Student: The target is a bacterial DUF4143 domain-containing protein, with this sequence: MAESADISQPTAKEWLRILQGLGIIYLLQPFSNNELKRLTKTPKLYFCDTGLCAHLSRWLTHETLMNGAASGHYFENYVVIELLKNYAYARSRANLTYYRDANAKEIDIIVEENNRIHPLEVKKSANPDRREVKKYAFLDKISIERGGGGIICMCEEVVPIDAQDCFIPCNLI

The starting nanobody is: EVQLVESGGGLVQAGESLRLSCAASGSSSIILEYGWYRQPPGKQREGVAAINIFDSEDYAESVKGRFAISKANAKNTVYLQMNSLRPEDTAVYYCKVNLFGGEYWGQGTQVTVSS

Structure prediction before any mutation:
């Protein structure tokens, strides 16, 4: 019998590259602008199939989809993937990123389209705190025009928060 | 459940060095990023350094050239080598770990740099 080769297991980064190449995961890149500093270049990982997401995330996290602590991330995963699909169907040239800076300020999604940026938070709640949009104010300091934004959530209808931002039902995206 | 065990903090004089360690235990999940943050007295928590699964390193401008982040994947451990310490580096230093589905923080370790 031929002696088996001692093949090392692929590193975790090699597995991520393979899964990305197979279209199983999506790596959401951080927003980059010369006028803003960011601490990290790390993309956020999302699963392209939410049913597969539940199965594979148990493999990746060791523990529990039954814990409510993870349910917000699965909601965010659904929203990001649905936005990507919708822009692909519309043949839009929009670019999706997330924002995170050195002070750990984070915006879940930045949509860049037509030289405008559209900040979006994702909340698994029917009645999220409208004050969350106040964190978008720093975007007024960069030269890129600020478009409409808001909070994607479990509300029933589009509800204005102010002149620029709305609550946006996740089923309308 | 992930637990983060930090070590290496303390009191040192300006110009000296410290090495912080943070070991992540209780998870078989892939760690996407390690980070070090600090909170100076009376100030907001700020990022210091990060290293990700692709070995990309990021540093706050105030520590570039003095601090070095590194990791030991086999031990799920991140290190922060802090050289040429200054009194303004005095802070509580926090380890952070990003996994799929969440982030976890250490309880912090005090670093005090006297002049």
């Amino acid at each position: 019998m031929a002696e088996s080769a001692d093949i090392s297991q692929p590193t975790a980064k090699e597995w991520l590259r393979i899964l990305q190449g197979l279209g199983i995961i999506y790596l959401l890149q951080p927003f980059s602008n010369n006028e803003l500093k960011r601490l990290t270049k790390t993309p956020k990982l999302y699963f392209c199939d939410t049913g597969l997401c539940a199965h594979l995330s148990r493999w990746l996290t060791h523990e529990t989809l039954m814990n409510g602590a993870a349910s917000g991330h699965y909601f965010e995963n659904y929203v990001v993937i649905e936005l990507l699909k919708n822009y692909a169907y519309a043949r839009s040239r929009a670019n999706l990123t997330y924002y995170r800076d050195a002070n750990a300020k984070e915006i879940d999604i930045i949509v860049e389209e037509n030289n405008r940026i559209h900040p979006l938070e994702v909340k698994k709640s029917a009645n999220p705190d409208r004050r969350e949009v106040k964190k978008y104010a720093f975007l007024d300091k960069i030269s890129i025009e600020r478009g409409g934004g808001g909070i994607i959530c479990m509300c029933e209808e589009v509800v204005p928060i102010d002149a620029q931002d709305c609550f946006i039902p996740c089923n309308l995206i | 459940e992930v637990q983060l065990v930090e070590s290496g903090g303390g009191l040192v004089q300006a110009g000296e060095s410290l090495r912080l360690s943070c070991a992540a235990s209780g998870s078989s999940s892939i760690i996407l990023e390690y980070g070090w943050y600090r909170q100076p007295p009376g100030k907001q928590r700020e990022g210091v350094a990060a290293i990700n699964i692709f070995d990309s390193e990021d540093y706050a401008e105030s520590v570039k050239g003095r601090f070095a982040i590194s990791k030991a994947n086999a031990k799920n451990t991140v290190y922060l080598q802090m050289n040429s310490l200054r009194p303004e580096d005095t802070a509580v230093y926090y380890c952070k770990v990003n996994l799929f589905g969440g982030e976890y923080w250490g309880q912090g370790t005090q670093v005090t740099v006297s002049s």

Whether binding rises, falls or holds steady is computed rather than measured, as are all the structures.

The first candidate is p.Ile30Asp, numbering sequentially along each chain. In CDR1, Ile30 rests against the target's Ala12 and Trp59. How would you describe the impact on binding?

Tutor: Negative, the predictions say. No reliable binding position emerges, probably because a charged group is costly to bury against nonpolar neighbours.

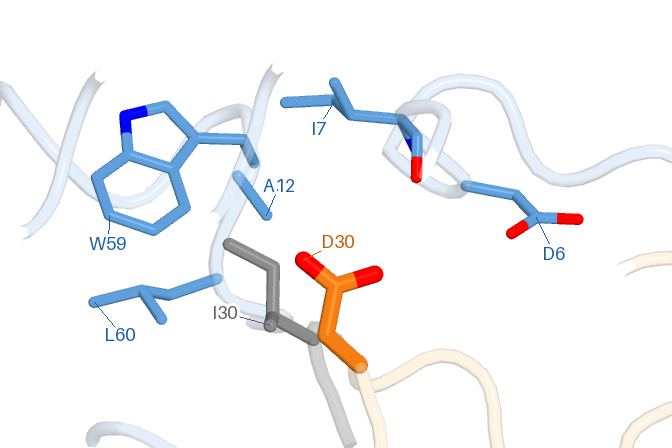
The p.Ile30Asp site near target Ala12, Trp59 and Leu60, with the old side chain gray, the new one orange and target residues blue. Each close-up shows one of several predicted models, with close polar atoms joined by dashes; the discussion ignores those that don't recur across predictions.

Student: Take p.Asn52Gln with p.Tyr59Asp, both in CDR2. Asn52 lies against target Thr42 and hydrogen-bonds to it, while Tyr59 has no lasting contact. Does this candidate gain or lose affinity?

Tutor: It loses predicted affinity, and its placement is uncertain. Glutamine may be too long for that hydrogen bond, but either replacement could be responsible.

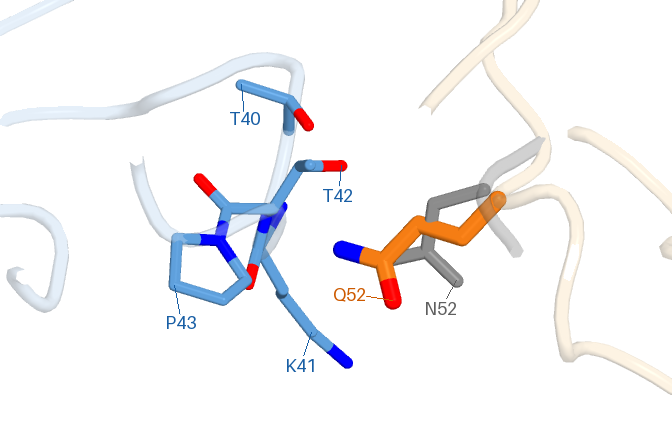
The p.Asn52Gln site, overlaid on the earlier design's pose, near target Thr40, Lys41, Thr42 and Pro43.

Student: In CDR2, Asp58 only grazes target Leu39, Thr40 and Lys41. Is binding gained or reduced with p.Asp58Pro?

Tutor: Reduced, in the model, which finds no dependable pose. Proline removes a negative charge near a basic target loop and constrains the backbone; either might hurt.

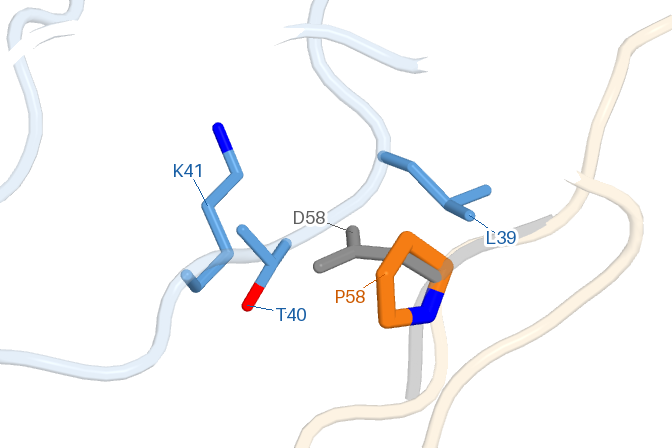
The p.Asp58Pro site beside target Leu39, Thr40 and Lys41.

Student: Ser29 in CDR1 hydrogen-bonds to the backbone of target Leu60. What impact does p.Ser29Arg have?

Tutor: A negative one is predicted. The complex cannot be placed with confidence, so I can only suggest that a long, charged side chain fits poorly here.

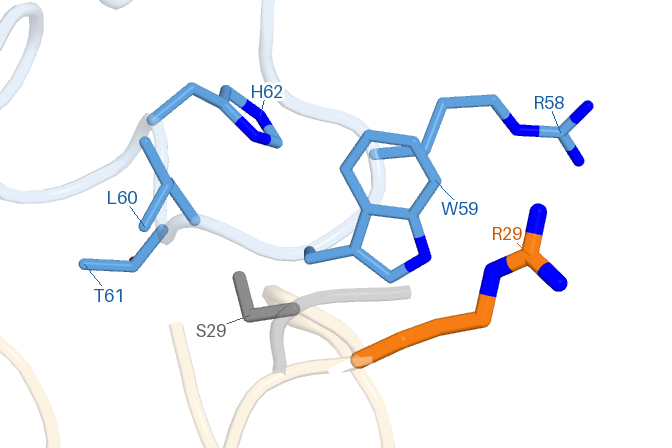
The p.Ser29Arg site near target Arg58, Trp59, Leu60, Thr61 and His62.

Student: Asp55 in CDR2 forms a salt bridge with target Lys13. Explain whether p.Asp55Gly gains or loses affinity.

Tutor: It is expected to lose affinity, with no convincing pose. Glycine cannot make the bridge, but it may also loosen the loop, so the cause is unclear.

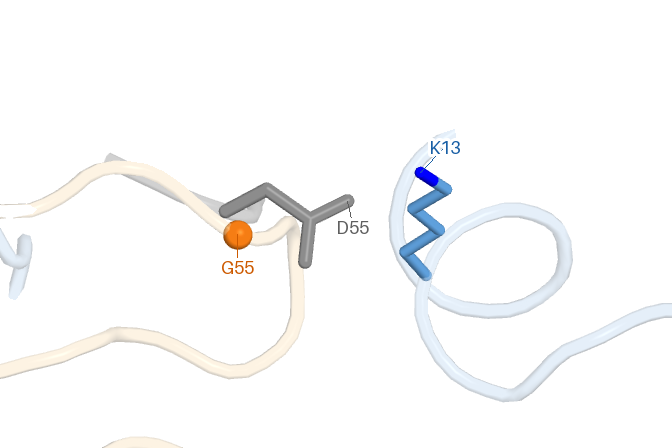
The p.Asp55Gly site, overlaid on the earlier design's pose, with target Lys13.

Student: Consider p.Asp58Glu with p.Lys96Glu. Asp58 brushes target residues 39 to 41, and Lys96 in CDR3 sits near the like-charged target Arg100. Is binding gained or reduced?

Tutor: Reduced, by prediction, and the pose is unresolved. Relieving repulsion sounds helpful, but Lys96 might support the binder's own structure, or the longer acid at 58 might fit badly. This pair cannot distinguish those possibilities.

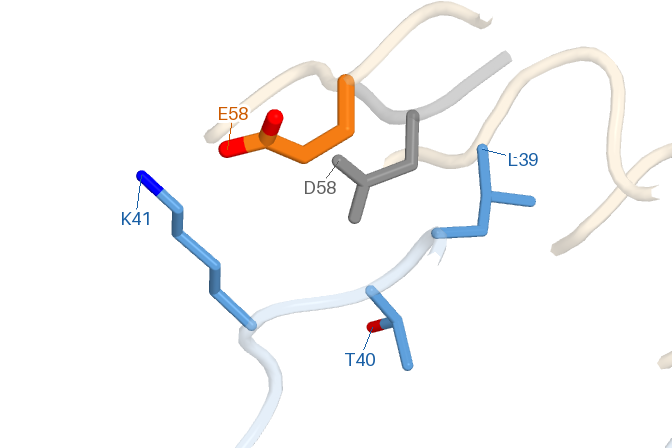
The p.Asp58Glu site next to target Leu39, Thr40 and Lys41.

Student: Ser28 in CDR1 has no consistent contact with the target. How would you describe the impact of p.Ser28Gly?

Tutor: Negligible, most likely, in the predictions. Gly28 just skims target His62, suggesting that little depends on this side chain. The starting design remains the running best.

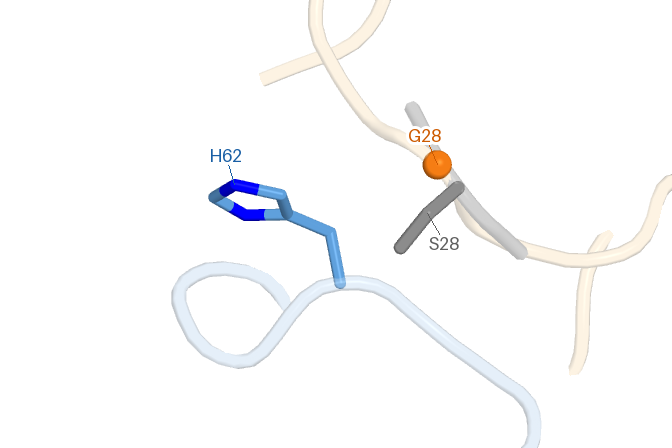
The p.Ser28Gly site with target His62.

Student: Glu103 in CDR3 also lacks a stable contact. Does p.Glu103Asp gain or lose affinity against the running best?

Tutor: It gains a great deal of predicted affinity and becomes the running best. Asp103 forms a salt bridge with target Arg100, presumably because the shorter side chain positions the same charge better. Framework Gly47 also trades its backbone hydrogen bond with target Ala102 for one with Arg38.

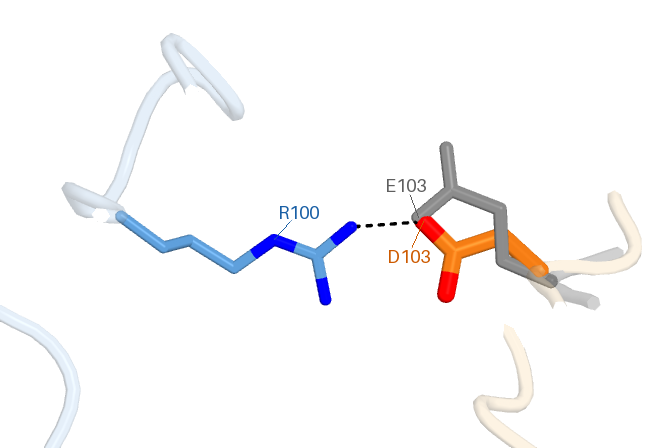
The p.Glu103Asp site with target Arg100.

Student: With Asp103 in place, the backbone of CDR3's Gly101 hydrogen-bonds to target His73. Is binding gained or reduced with p.Gly101Asn?

Tutor: Greatly reduced, as modelled. Asn101 scarcely reaches His73, and the binder shifts. Asp103 loses target Arg100, which pairs with binder Glu33, and approaches the like-charged target Glu106. Binder Tyr104 loses its hydrogen bond to target Thr64. The loop probably needs glycine's small size or backbone freedom.

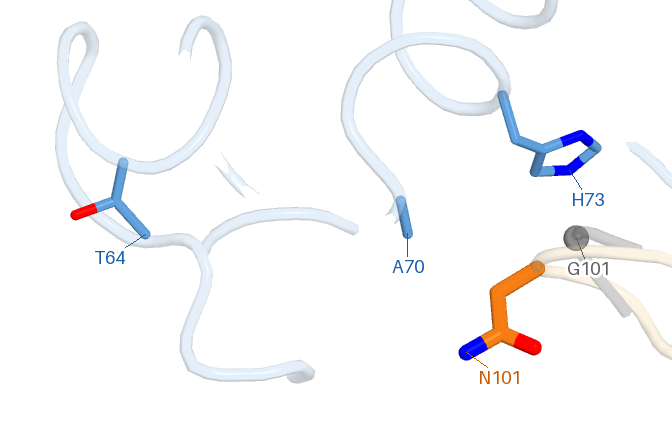
The p.Gly101Asn site near target Thr64, Ala70 and His73.

Student: Next is p.Ser27Asn with p.Asp58Tyr. Ser27 in CDR1 lightly touches target Glu63, and in the running best Asp58 makes a salt bridge with target Arg38. What is the impact?

Tutor: Strongly negative, according to the predictions. Asn27 has no regular contact, while Tyr58 lies against target Leu39, Thr40 and Lys41. The binder moves, losing both the bridge and Gly47's hydrogen bond to Arg38. Losing that hold is a plausible cause, though the replacement at 27 may contribute.

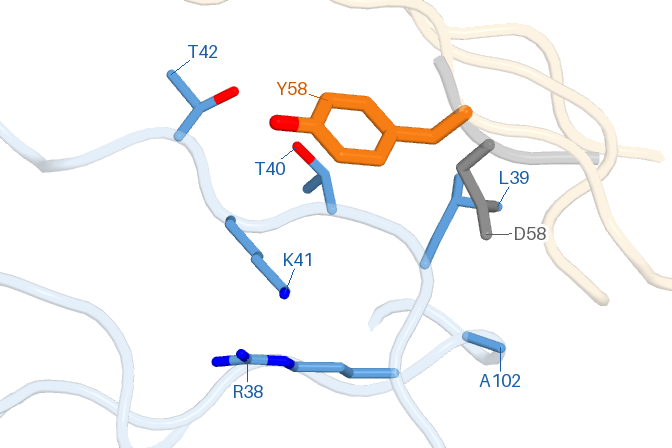
The p.Asp58Tyr site among target Arg38, Leu39, Thr40, Lys41, Thr42 and Ala102.

Student: Phe54 in CDR2 presses against target Lys13, Arg17 and Pro43. Does p.Phe54Leu gain or lose affinity?

Tutor: It loses much of its computed affinity. Leu54 keeps Lys13 and Pro43 but misses Arg17, the pose changes, and binder Ile53 slips off Lys13. A broad aromatic ring probably suits the proline and long basic side chains better than leucine does.

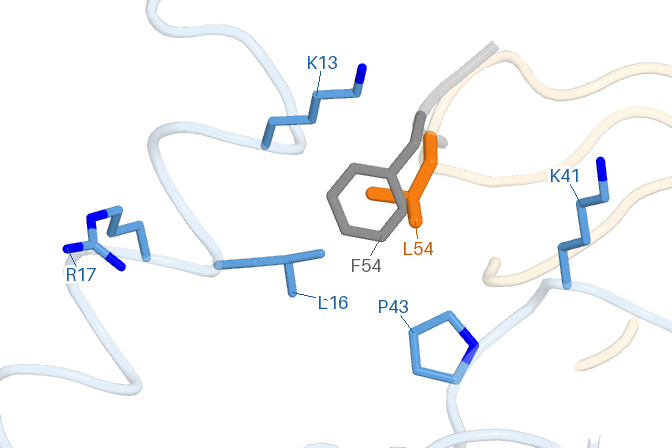
The p.Phe54Leu site among target Lys13, Leu16, Arg17, Lys41 and Pro43.

Student: Asn98 in CDR3 makes only glancing contact with target Arg100. Is binding gained or reduced with p.Asn98Phe?

Tutor: Gained, by prediction, so this is the new running best. Phe98 nestles against target Thr42, Lys44 and Arg100, and binder Ile30 now meets target Leu16, although Tyr104's bond to Thr64 goes. The ring likely fills space that asparagine leaves open; even lysine and arginine offer nonpolar stems to lean on.

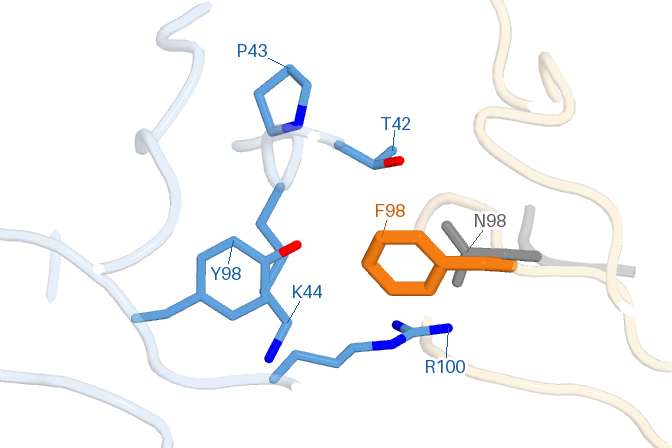
The p.Asn98Phe site among target Thr42, Pro43, Lys44, Tyr98 and Arg100.

Student: Building on Asp103 and Phe98, take p.Ser29His with p.Ile53Val. Ser29 now has no persistent contact, and Ile53 in CDR2 sits against target Ala12, Lys13 and Leu16. How would you describe the impact?

Tutor: Positive, the model indicates, and both replacements join the running best. His29 makes no firm contact, Val53 keeps the same partners, and binder Leu32 reaches target Leu16. Valine might allow a closer fit, but neither replacement can be credited alone. Asp55's bridge to Lys13 disappears, so it seems dispensable here.

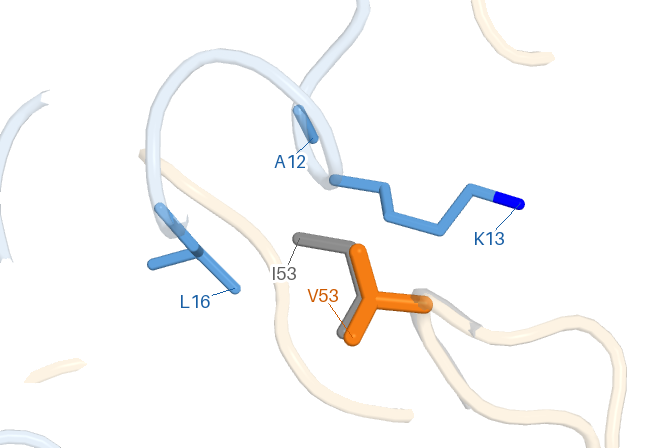
The p.Ile53Val site against target Ala12, Lys13 and Leu16.

Student: Binder Phe98 contacts target Thr42, Lys44 and Arg100. Does p.Phe98Tyr gain or lose affinity against the running best?

Tutor: It loses predicted affinity. The tyrosine keeps Thr42 and Lys44 but not Arg100, and Gly101's hydrogen bond to target His73 is lost. The added hydroxyl may nudge the ring and its loop out of place.

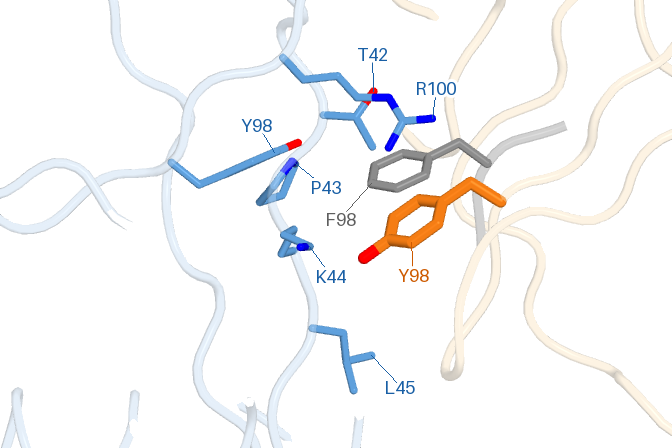
The p.Phe98Tyr site among target Thr42, Pro43, Lys44, Leu45, Tyr98 and Arg100.

Student: Now p.Asp58Asn accompanies p.Phe98Tyr. Asp58 pairs with target Arg38, and Phe98 rests on Thr42, Lys44 and Arg100. Is binding gained or reduced?

Tutor: Sharply reduced, in the predictions. Asn58 loses the salt bridge and merely brushes target Thr40 and Lys41. The tyrosine again misses Arg100, though it hydrogen-bonds to the backbone of target Leu45. The binder shifts, taking Ile30 and Leu32 off target Leu16. Since tyrosine alone costs less, the further drop suggests that the charge at 58 matters.

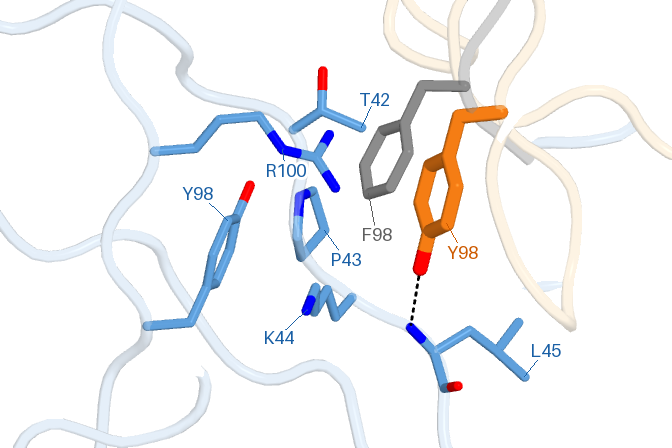
The p.Phe98Tyr site in the double variant, near target Thr42, Pro43, Lys44, Leu45, Tyr98 and Arg100.

Student: What impact does p.Phe98Asp have, replacing the ring that lies against target Thr42, Lys44 and Arg100?

Tutor: A negative one, as computed. Asp98 forms a salt bridge with Arg100, and Asp55 regains target Lys13, but the ring's packing is gone and Leu32 leaves target Leu16. Filling this site with a nonpolar group appears to be worth more than the added charge pairs.

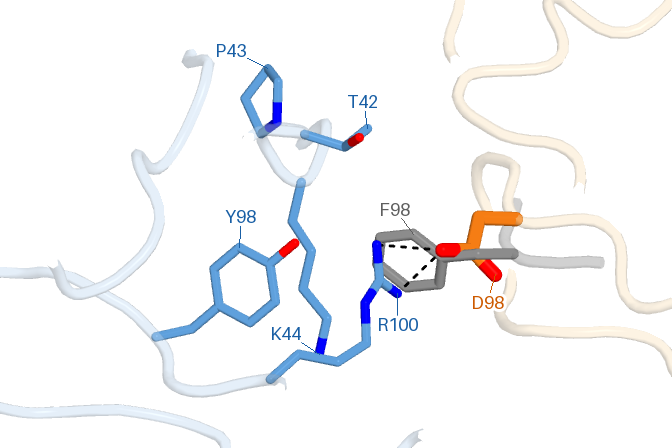
The p.Phe98Asp site near target Thr42, Pro43, Lys44, Tyr98 and Arg100.

Student: Which design comes out best overall?

Tutor: The one carrying p.Ser29His, p.Ile53Val, p.Asn98Phe and p.Glu103Asp. It is predicted to bind far better than the start, with a confidently modelled interface. Its sequence is: EVQLVESGGGLVQAGESLRLSCAASGSSHIILEYGWYRQPPGKQREGVAAINVFDSEDYAESVKGRFAISKANAKNTVYLQMNSLRPEDTAVYYCKVFLFGGDYWGQGTQVTVSS

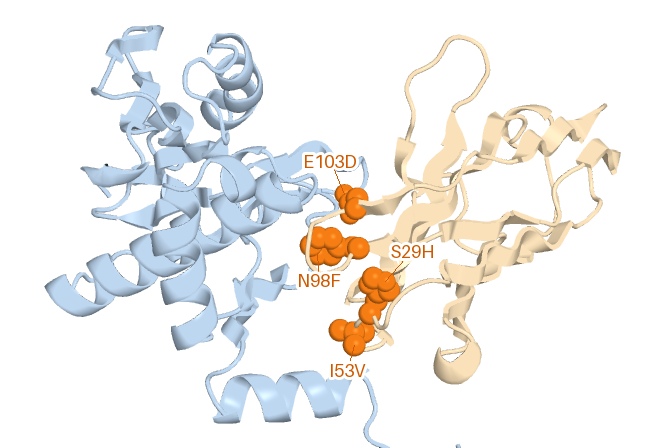
The whole final complex, with the target pale blue, the binder pale orange and side chains that differ from the start as orange spheres.

Student: What does this target want from a binder?

Tutor: The predictions favor short acidic side chains facing its arginines: Asp103 toward target Arg100, and Asp58 toward Arg38. They favor phenylalanine at binder 98, against target Thr42, Lys44 and Arg100, and at 54, against Lys13 and Pro43. Aliphatic residues at binder 30, 32 and 53 cover target Leu16, while Gly101 lets the backbone reach target His73.

Binder Glu33 and Asn52 hydrogen-bond to target Thr42, and Phe100 lies against target Leu45, Phe47 and Tyr74, though none of these three is varied alone.

The predictions disfavor an acid at binder 30, arginine at 29, leucine at 54, glycine at 55, asparagine at 101, removing the charge at 58, and polar groups at 98, even one that makes a salt bridge.